The starting design was a 63-residue minibinder that laid two helices against a largely helical patch of a DUF4240 domain-containing protein from Neisseria.

Target sequence: MWKITKEQGQDLSFATYCLLSAAINLQEFKLWLDKVVLDMPIDNIPFYIFDLIDLEGVGDIYNILDFVPNSDLSKDQDDALTGIAFLRGVDVYDPPVSKEKALKALKKHPEIYQRFQHFFPFVELPPL

Starting binder sequence: SEEELKAIRKGAAEMKKEADEIADEEENEEIREELKEEAYKAVLLILIVLLREAYKEMEAEAQ

Folding the sequences together gives this model.
């Protein structure tokens, strides 16, 4: 069951940070939202799902949400998300850390690599 | 297809918006919220059915 509510929003937070870190693009974020809609009981899907599935730009996410989803990631785990973007060959704009540091963080945090694959099984992720 | 998924998502978002606009014509707050909840669930069911069909077709094409 995906944790995408105000009270338990850890999974929405993870997917959002993947998008903000350029580890996924907007189309991939929407593919994940399709998976959420198909995986969850209808009564557990929050009403703002309709604003998220038709999202036009990354910058609009927090305007749609009345809350900031709880993150369960450390700073080093956030760096690992940037590492995934570099691993995928994304030309990351103004990265918060160097490519070397980001990839090192990713190698240190295999749980981030595994969580990414669980969220986005439709994304081909190169091996470390 | 990607175009089909995009159209399905956009169509659901538009249906929900239109239903909310109709519900907002109701002056009684309790009835208005009830209408929005009913519309939300109805549109969500349509979205689920259409997405499931689209992904089933995409899986069949990949075979």
């Amino acid at each position: 069951m995906w944790k995408i509510t105000k009270e338990q929003g850890q999974d929405l937070s993870f997917a959002t940070y993947c998008l903000l870190s350029a580890a996924i693009n907007l189309q991939e974020f929407k593919l994940w939202l399709d998976k959420v809609v198909l995986d969850m009981p209808i009564d557990n899907i929050p009403f703002y799902i309709f604003d998220l599935i038709d999202l036009e730009g990354v910058g609009d996410i927090y305007n749609i949400l009345d809350f900031v989803p709880n993150s369960d990631l450390s700073k080093d785990q956030d760096d690992a998300l940037t590492g995934i973007a570099f691993l995928r060959g994304v030309d990351v704009y103004d990265p918060p850390v160097s490519k070397e540091k980001a990839l090192k963080a990713l190698k240190k945090h295999p749980e981030i690599y595994q969580r990414f694959q669980h969220f986005f099984p439709f994304v081909e992720l190169p091996p470390l | 297809s990607e175009e089909e998924l995009k159209a399905i998502r956009k169509g659901a978002a538009e249906m929900k918006k239109e239903a909310d606009e109709i519900a907002d014509e109701e002056e009684n707050e309790e009835i208005r919220e009830e209408l929005k909840e009913e519309a939300y669930k109805a549109v969500l069911l349509i979205l689920i059915v259409l997405l499931r069909e689209a992904y089933k077709e995409m899986e069949a094409e990949a075979q």

All structures and binding outcomes described here were predicted by a model, and none was measured.

From the binder's first helix, Arg9 formed a salt bridge with target Asp34, while Ala12 and Lys16 rested against target Phe50. The second helix supplied most of the nonpolar contact: Tyr40, Val43, Leu44, Leu45, Leu47, Ile48 and Leu51 covered a surface that included target Val37, Leu38, Ile42, Phe47, Phe50 and Ile53. On the same helix, Lys41 paired with target Asp43, and Tyr55 hydrogen-bonded to target Asp34. Each new design was made from the best one so far, called the template, and compared with it.

The first replacement, I22E, changed a first-helix isoleucine that had no stable contact with the target. It was predicted to be harmless but no improvement, and the template stayed. Glu22 also stood clear of the target, which probably explains why trading a nonpolar side chain for a charged one mattered so little.

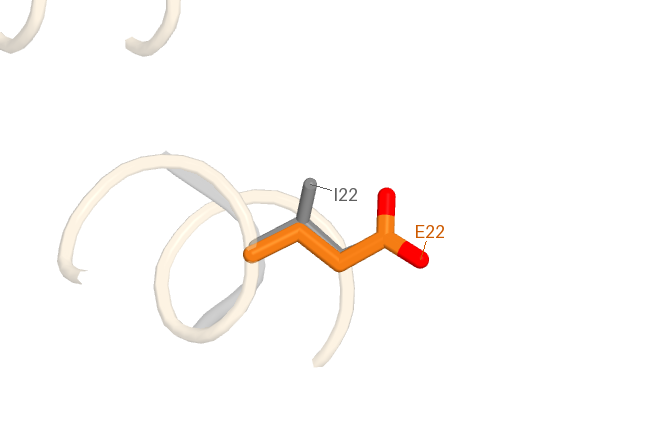
I22E, with no target residue near enough to draw; close-ups show the old side chain in gray, the new in orange and any target residues in blue. Here and below, any dashes link polar atoms that lie close in one sampled model; the text goes by what most predictions agree on, which may be fewer bonds.

E2L replaced a glutamate near the binder's N-terminus that only grazed target Gln27. The prediction was that this was helpful, and the design became the template. Leu2 lightly touched target Gln27 and Leu31, while some second-helix contacts dropped away. A nonpolar side chain may have suited the neighborhood of Leu31 better, and removing a negative charge may have eased the approach to an acidic target.

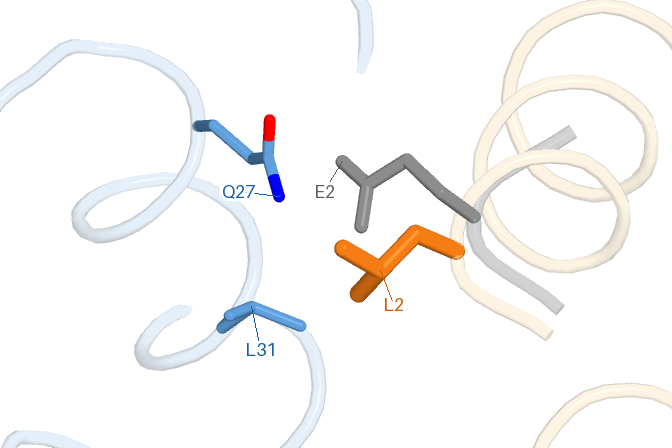
E2L beside target Gln27 and Leu31.

In L45F, a second-helix leucine lying against target Ile42 became phenylalanine. The modelled effect was neutral, so leucine was retained. The ring met the same Ile42 and found no further partner, suggesting room for extra bulk here but little to gain from it.

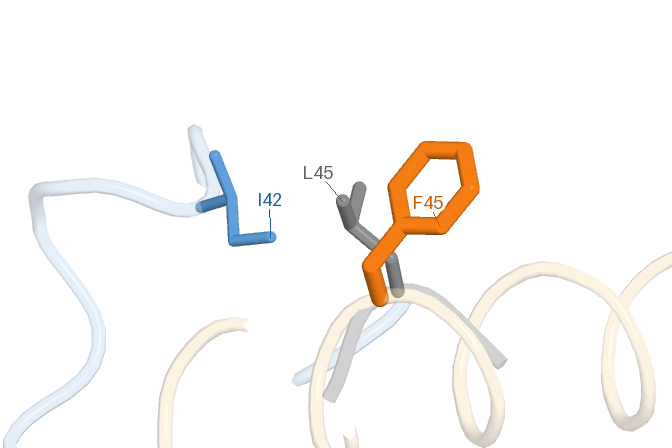
L45F beside target Ile42.

L47E put a carboxylate where the template's leucine touched target Phe50 and Ile53. This was predicted to be very harmful and was not kept. The binder could no longer be placed with confidence, so no new contacts could be read. The likely cost was that of pulling a charge out of water and setting it among nonpolar side chains.

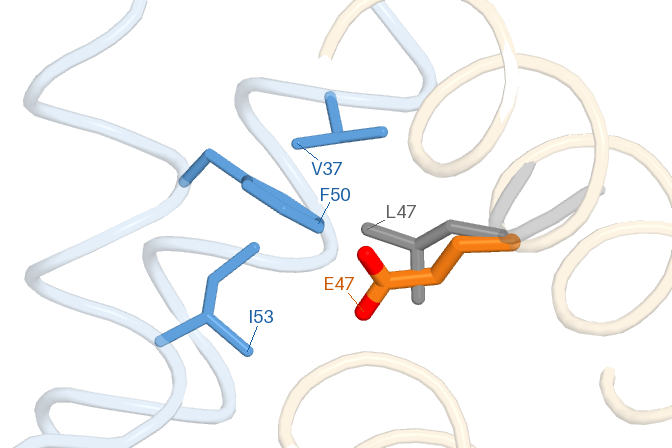
L47E with target Val37, Phe50 and Ile53.

Binder Arg9, which lay along target Lys30 and Ile53 and paired with Asp34, was changed next by R9M. The replacement came out as severely harmful in the prediction, and arginine stayed. No reliable binding arrangement emerged. Methionine keeps a long, flexible chain but cannot form a salt bridge, which pointed to the charged tip of arginine as important.

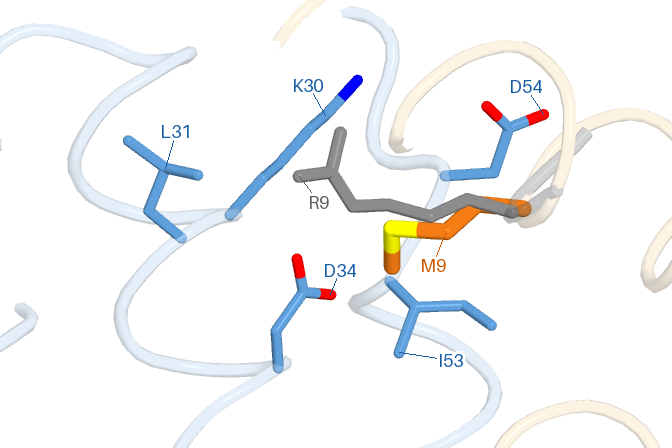
R9M overlaid on the template's pose, with target Lys30, Leu31, Asp34, Ile53 and Asp54.

K6A shortened a first-helix lysine that made no lasting contact with the target. It was predicted to be helpful, and the template now carried E2L+K6A. Ala6 had no steady partner either, but the second helix settled differently. Binder Glu37 and Leu44 reached target Phe47, and Leu44 regained target Phe50, while binder Tyr40 lost its hydrogen bonds to the target backbone and Leu47 left Phe50. Alanine's preference for helices may have contributed, though the contacts gave no direct explanation.

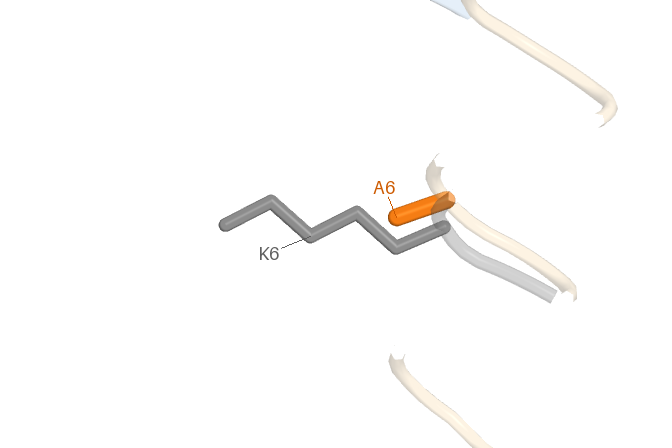
K6A, with no target residue close enough to show.

L44R introduced arginine at a leucine surrounded by target Ile42, Ile45, Phe47 and Phe50. The computed effect was strongly harmful, and the design was set aside. Arg44 hydrogen-bonded to the backbone of Ile42 and still touched Ile42 and Phe50, but no longer Ile45 or Phe47. Binder Ala12 and Lys16 also came away from target Phe50. The hydrogen bond apparently could not repay the cost of a charge in this hydrophobic hollow.

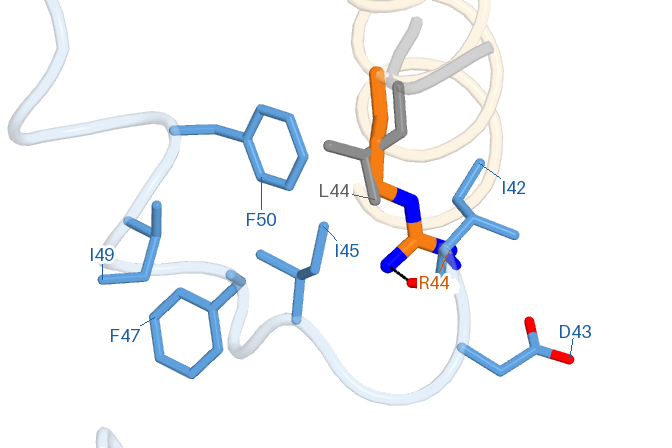
L44R among target Ile42, Asp43, Ile45, Phe47, Ile49 and Phe50.

The next design, A39S, added a hydroxyl to a second-helix alanine with no regular target contact. It was predicted to be harmful, so alanine remained. Ser39 did not engage the target either. Binder Tyr40 regained a backbone hydrogen bond, but Glu37 and Leu44 lost target Phe47, and Ile48 lost target Ile42. Serine favors helices less than alanine does, so the effect may have come through the binder's own fold.

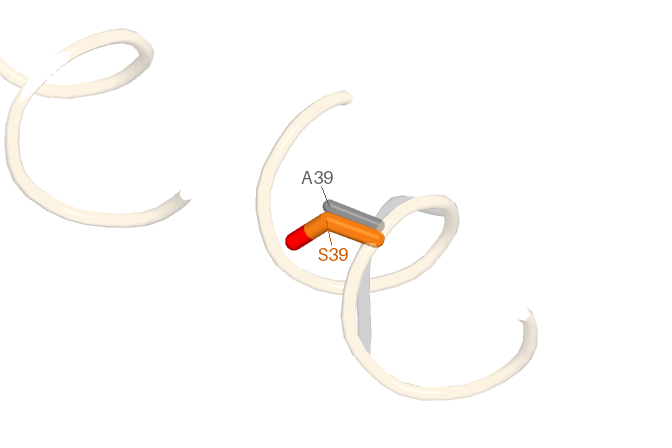
A39S, with no target residue within drawing range.

L50N exchanged another second-helix residue without a steady target partner, this time a leucine, for asparagine. A very harmful effect was predicted, and the template was unchanged. The model found no dependable placement for the binder. Lost target contacts could not account for this; Leu50 may instead have helped hold the two helices together, a task poorly suited to a small polar side chain.

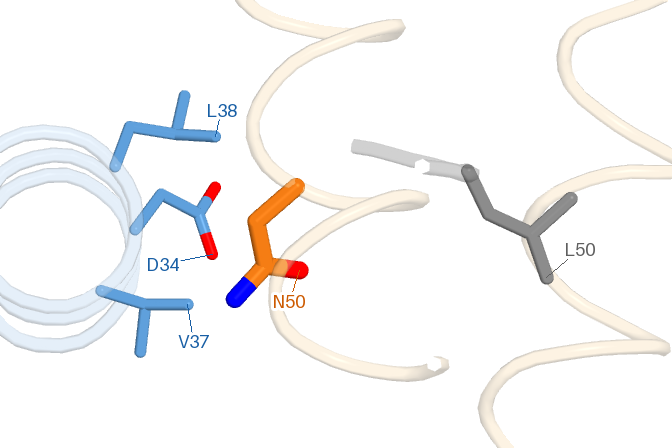
L50N overlaid on the template's pose, with target Asp34, Val37 and Leu38.

L44F returned to the leucine nestled among target Ile42, Ile45, Phe47 and Phe50. Phenylalanine was predicted to be harmful there and was not adopted. The ring kept all those partners and added target Ile49. Binder Lys16 gained a salt bridge to target Asp51, while Ala12 lost target Phe50. The longer contact list did not explain the result, but the bulkier ring may have disturbed the fit around Phe50.

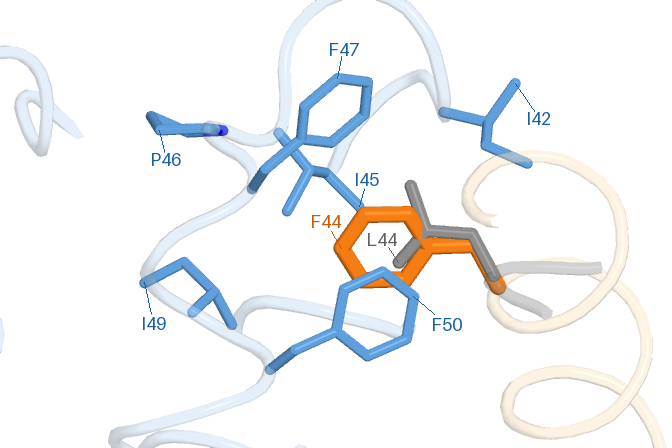
L44F among target Ile42, Ile45, Pro46, Phe47, Ile49 and Phe50.

With V49E, a binder valine that had no persistent target contact became glutamate. This was harmless in the prediction, with no gain to justify a new template. Glu49 likewise stayed off the interface. It presumably had enough access to water to tolerate a charge, in contrast to the glutamate tried at binder position 47.

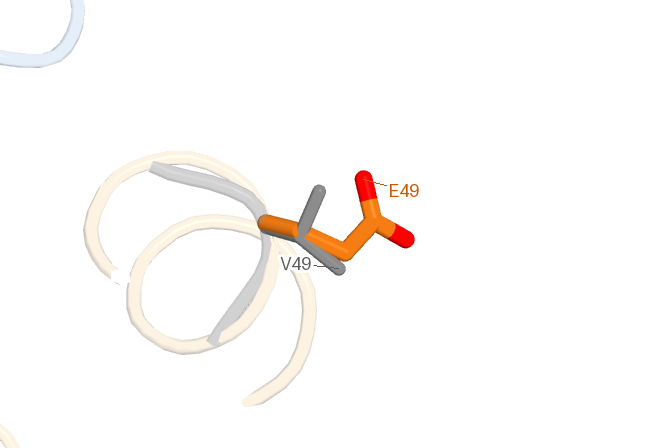
V49E, with no target residue near enough to appear.

Y40F removed the hydroxyl from a tyrosine that leaned on target Phe47 and Phe50. The predicted outcome was essentially unchanged, and tyrosine was kept. Phe40 held both contacts and also touched target Ile45, Pro46 and Ile49, while binder Glu37 and Leu44 slipped off target Phe47. The hydroxyl seemed dispensable, and the gains and losses may have cancelled.

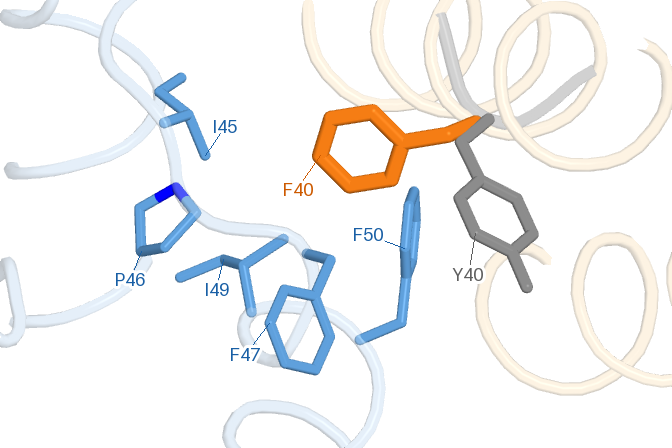
Y40F with target Ile45, Pro46, Phe47, Ile49 and Phe50.

R9N put a short, neutral amide in place of the arginine that bridged to target Asp34 and touched Lys30 and Ile53. It was predicted to be highly harmful and went no further. Asn9 contacted target Ile53 and hydrogen-bonded to its backbone, but the salt bridge and the Lys30 contact were gone. Binder Leu44 also lost target Phe47 and Phe50. Together with R9M, this suggested that the position needed both reach and positive charge.

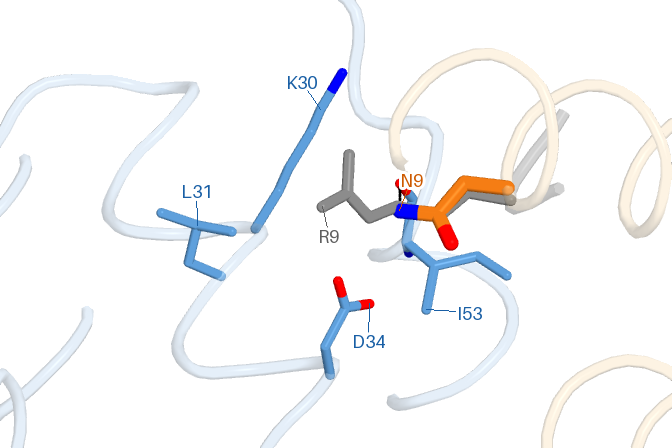
R9N with target Lys30, Leu31, Asp34 and Ile53.

Binder Leu5 only brushed target Leu31 and Asp34, and L5E made it acidic. The model rated this as very harmful, so leucine stayed. The resulting complex was too uncertain for contacts to be assigned. Repulsion from Asp34 was one possible cause; another was the loss of nonpolar cover beside the salt bridge made by binder Arg9.

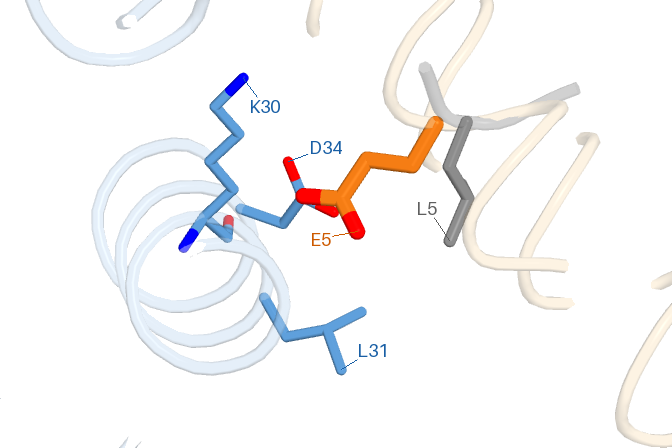
L5E overlaid on the template's pose, with target Lys30, Leu31 and Asp34.

Y40Q took away the aromatic ring that sat against target Phe47 and Phe50. The replacement was predicted to be harmless, though it did not displace the template. Gln40 still touched both phenylalanines and hydrogen-bonded to the backbone of target Ile45. Among other shifts, binder Lys10 reached target Asp54 and Leu47 lost target Ile53. Position 40 apparently did not need a ring, perhaps because it lay at the rim of the hydrophobic patch.

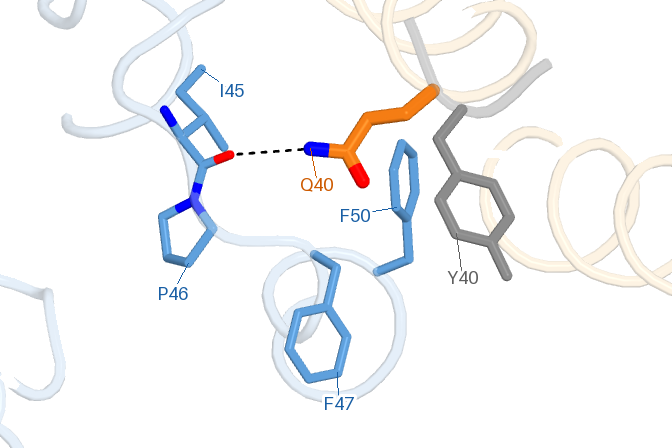
Y40Q with target Ile45, Pro46, Phe47 and Phe50.

L47F enlarged a leucine that, in the current template, contacted target Val37 and Ile53. The computed effect was harmful, and the replacement was dropped. The new ring kept both partners and added target Phe50. Binder Tyr40 recovered its backbone hydrogen bonds, but Glu37 and Leu44 parted from target Phe47. Since glutamate had also fared badly, the site seemed to prefer a side chain that was both nonpolar and of moderate size.

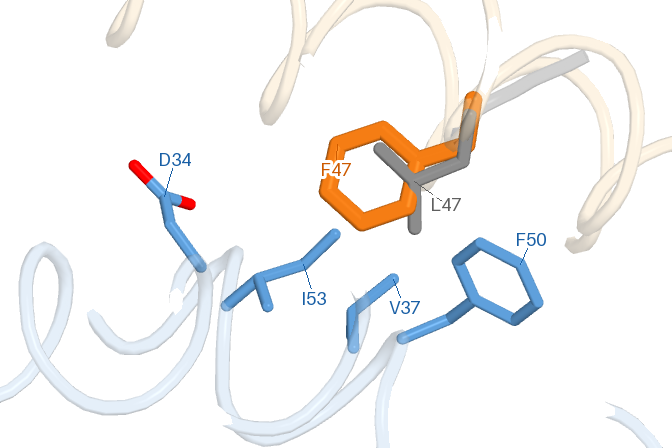
L47F with target Asp34, Val37, Phe50 and Ile53.

In K41H, histidine replaced the lysine that formed a salt bridge with target Asp43. This was predicted to be harmful, and lysine was retained. His41 lay against target Ile42 instead, and binder Glu37 and Leu44 again lost target Phe47. Being shorter and mostly uncharged, histidine was probably a poor partner for the aspartate.

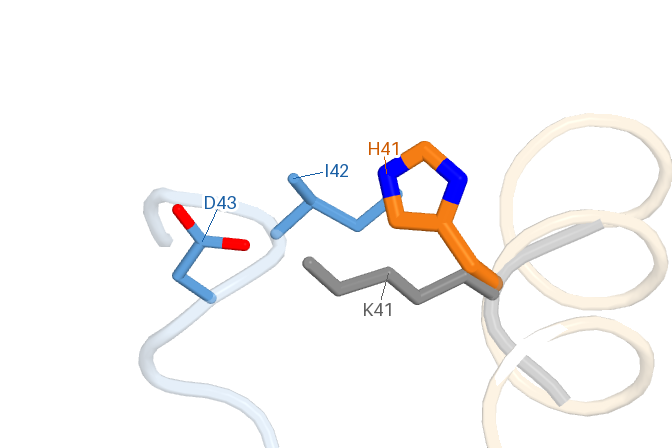
K41H beside target Ile42 and Asp43.

L2E restored the original glutamate at a position where leucine now rested on target Gln27, leaving K6A in place. The reversal was predicted to be very harmful, so Leu2 stayed. Glu2 kept the contact and even hydrogen-bonded to Gln27, with several contacts shifting elsewhere. The result agreed with the earlier E2L design: an exposed hydrogen bond may have been worth less than a nonpolar, uncharged side chain near this acidic surface.

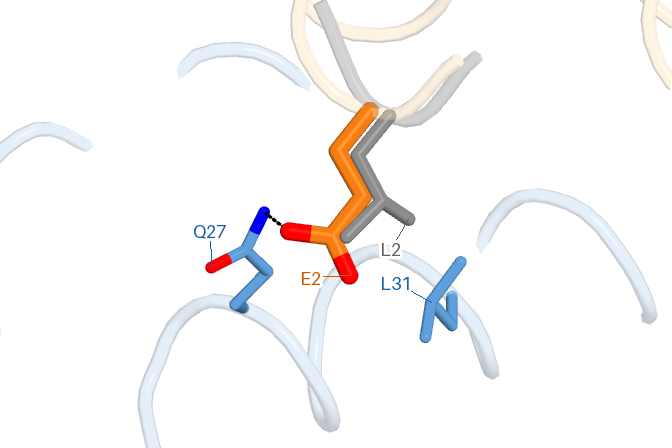
L2E beside target Gln27 and Leu31.

L5R placed a positive charge at the leucine that skimmed target Leu31 and Asp34. The prediction was strongly harmful, and the template held. Arg5 touched the same residues just as lightly and formed no salt bridge with Asp34. Because both charges fared badly here, loss of leucine's nonpolar character was a likelier explanation than repulsion alone, although its slight contacts revealed little about why.

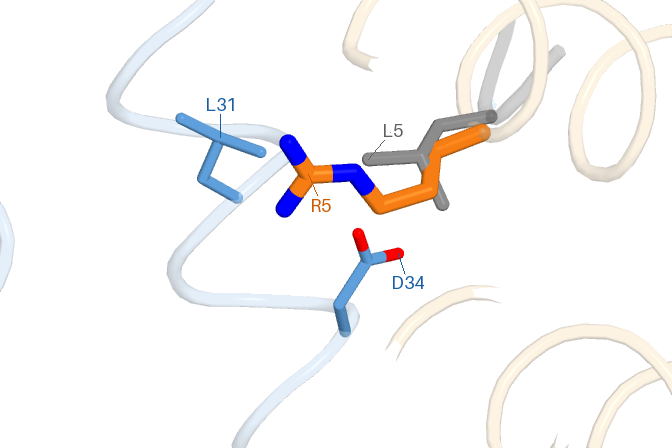
L5R beside target Leu31 and Asp34.

The best design overall was E2L+K6A. It was predicted to bind far better than the starting design, and its interface was modelled with confidence.

Final binder sequence: SLEELAAIRKGAAEMKKEADEIADEEENEEIREELKEEAYKAVLLILIVLLREAYKEMEAEAQ

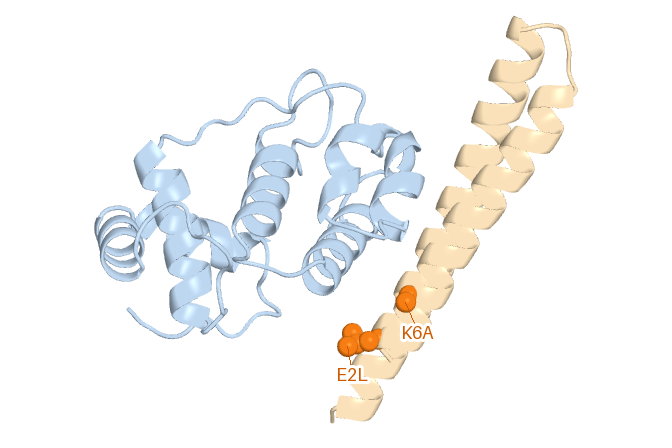
The final complex, with the target in pale blue, the binder in pale orange and the side chains changed by E2L+K6A as orange spheres.

Against this target, the predictions favored a hydrophobic center flanked by positive charges that could reach the target's aspartates. At the center, binder positions 44 and 47 did best as leucine, facing target Val37, Ile42, Ile45, Phe47, Phe50 and Ile53; phenylalanine was worse and a charged residue far worse. On the flanks, the model preferred Arg9 for target Asp34 and Lys41 for target Asp43. Binder Ala12, Lys16, Val43, Ile48, Leu51 and Tyr55 also lined the interface, but their preferences were not tested.

Near the binder's N-terminus, the predictions favored leucine at positions 2 and 5 and alanine at 6. They also favored keeping Ala39 and Leu50, possibly for the sake of the fold. There was more freedom at binder position 40, which accepted phenylalanine or glutamine, at 45, which accepted phenylalanine, and at 22 and 49, which accepted glutamate. The changes to avoid, by these predictions, were charges at positions 2, 5, 44 and 47, aromatic bulk at the central leucines, polar replacements at 39 and 50, and the loss of either salt bridge, even when the replacement brought a new contact or hydrogen bond.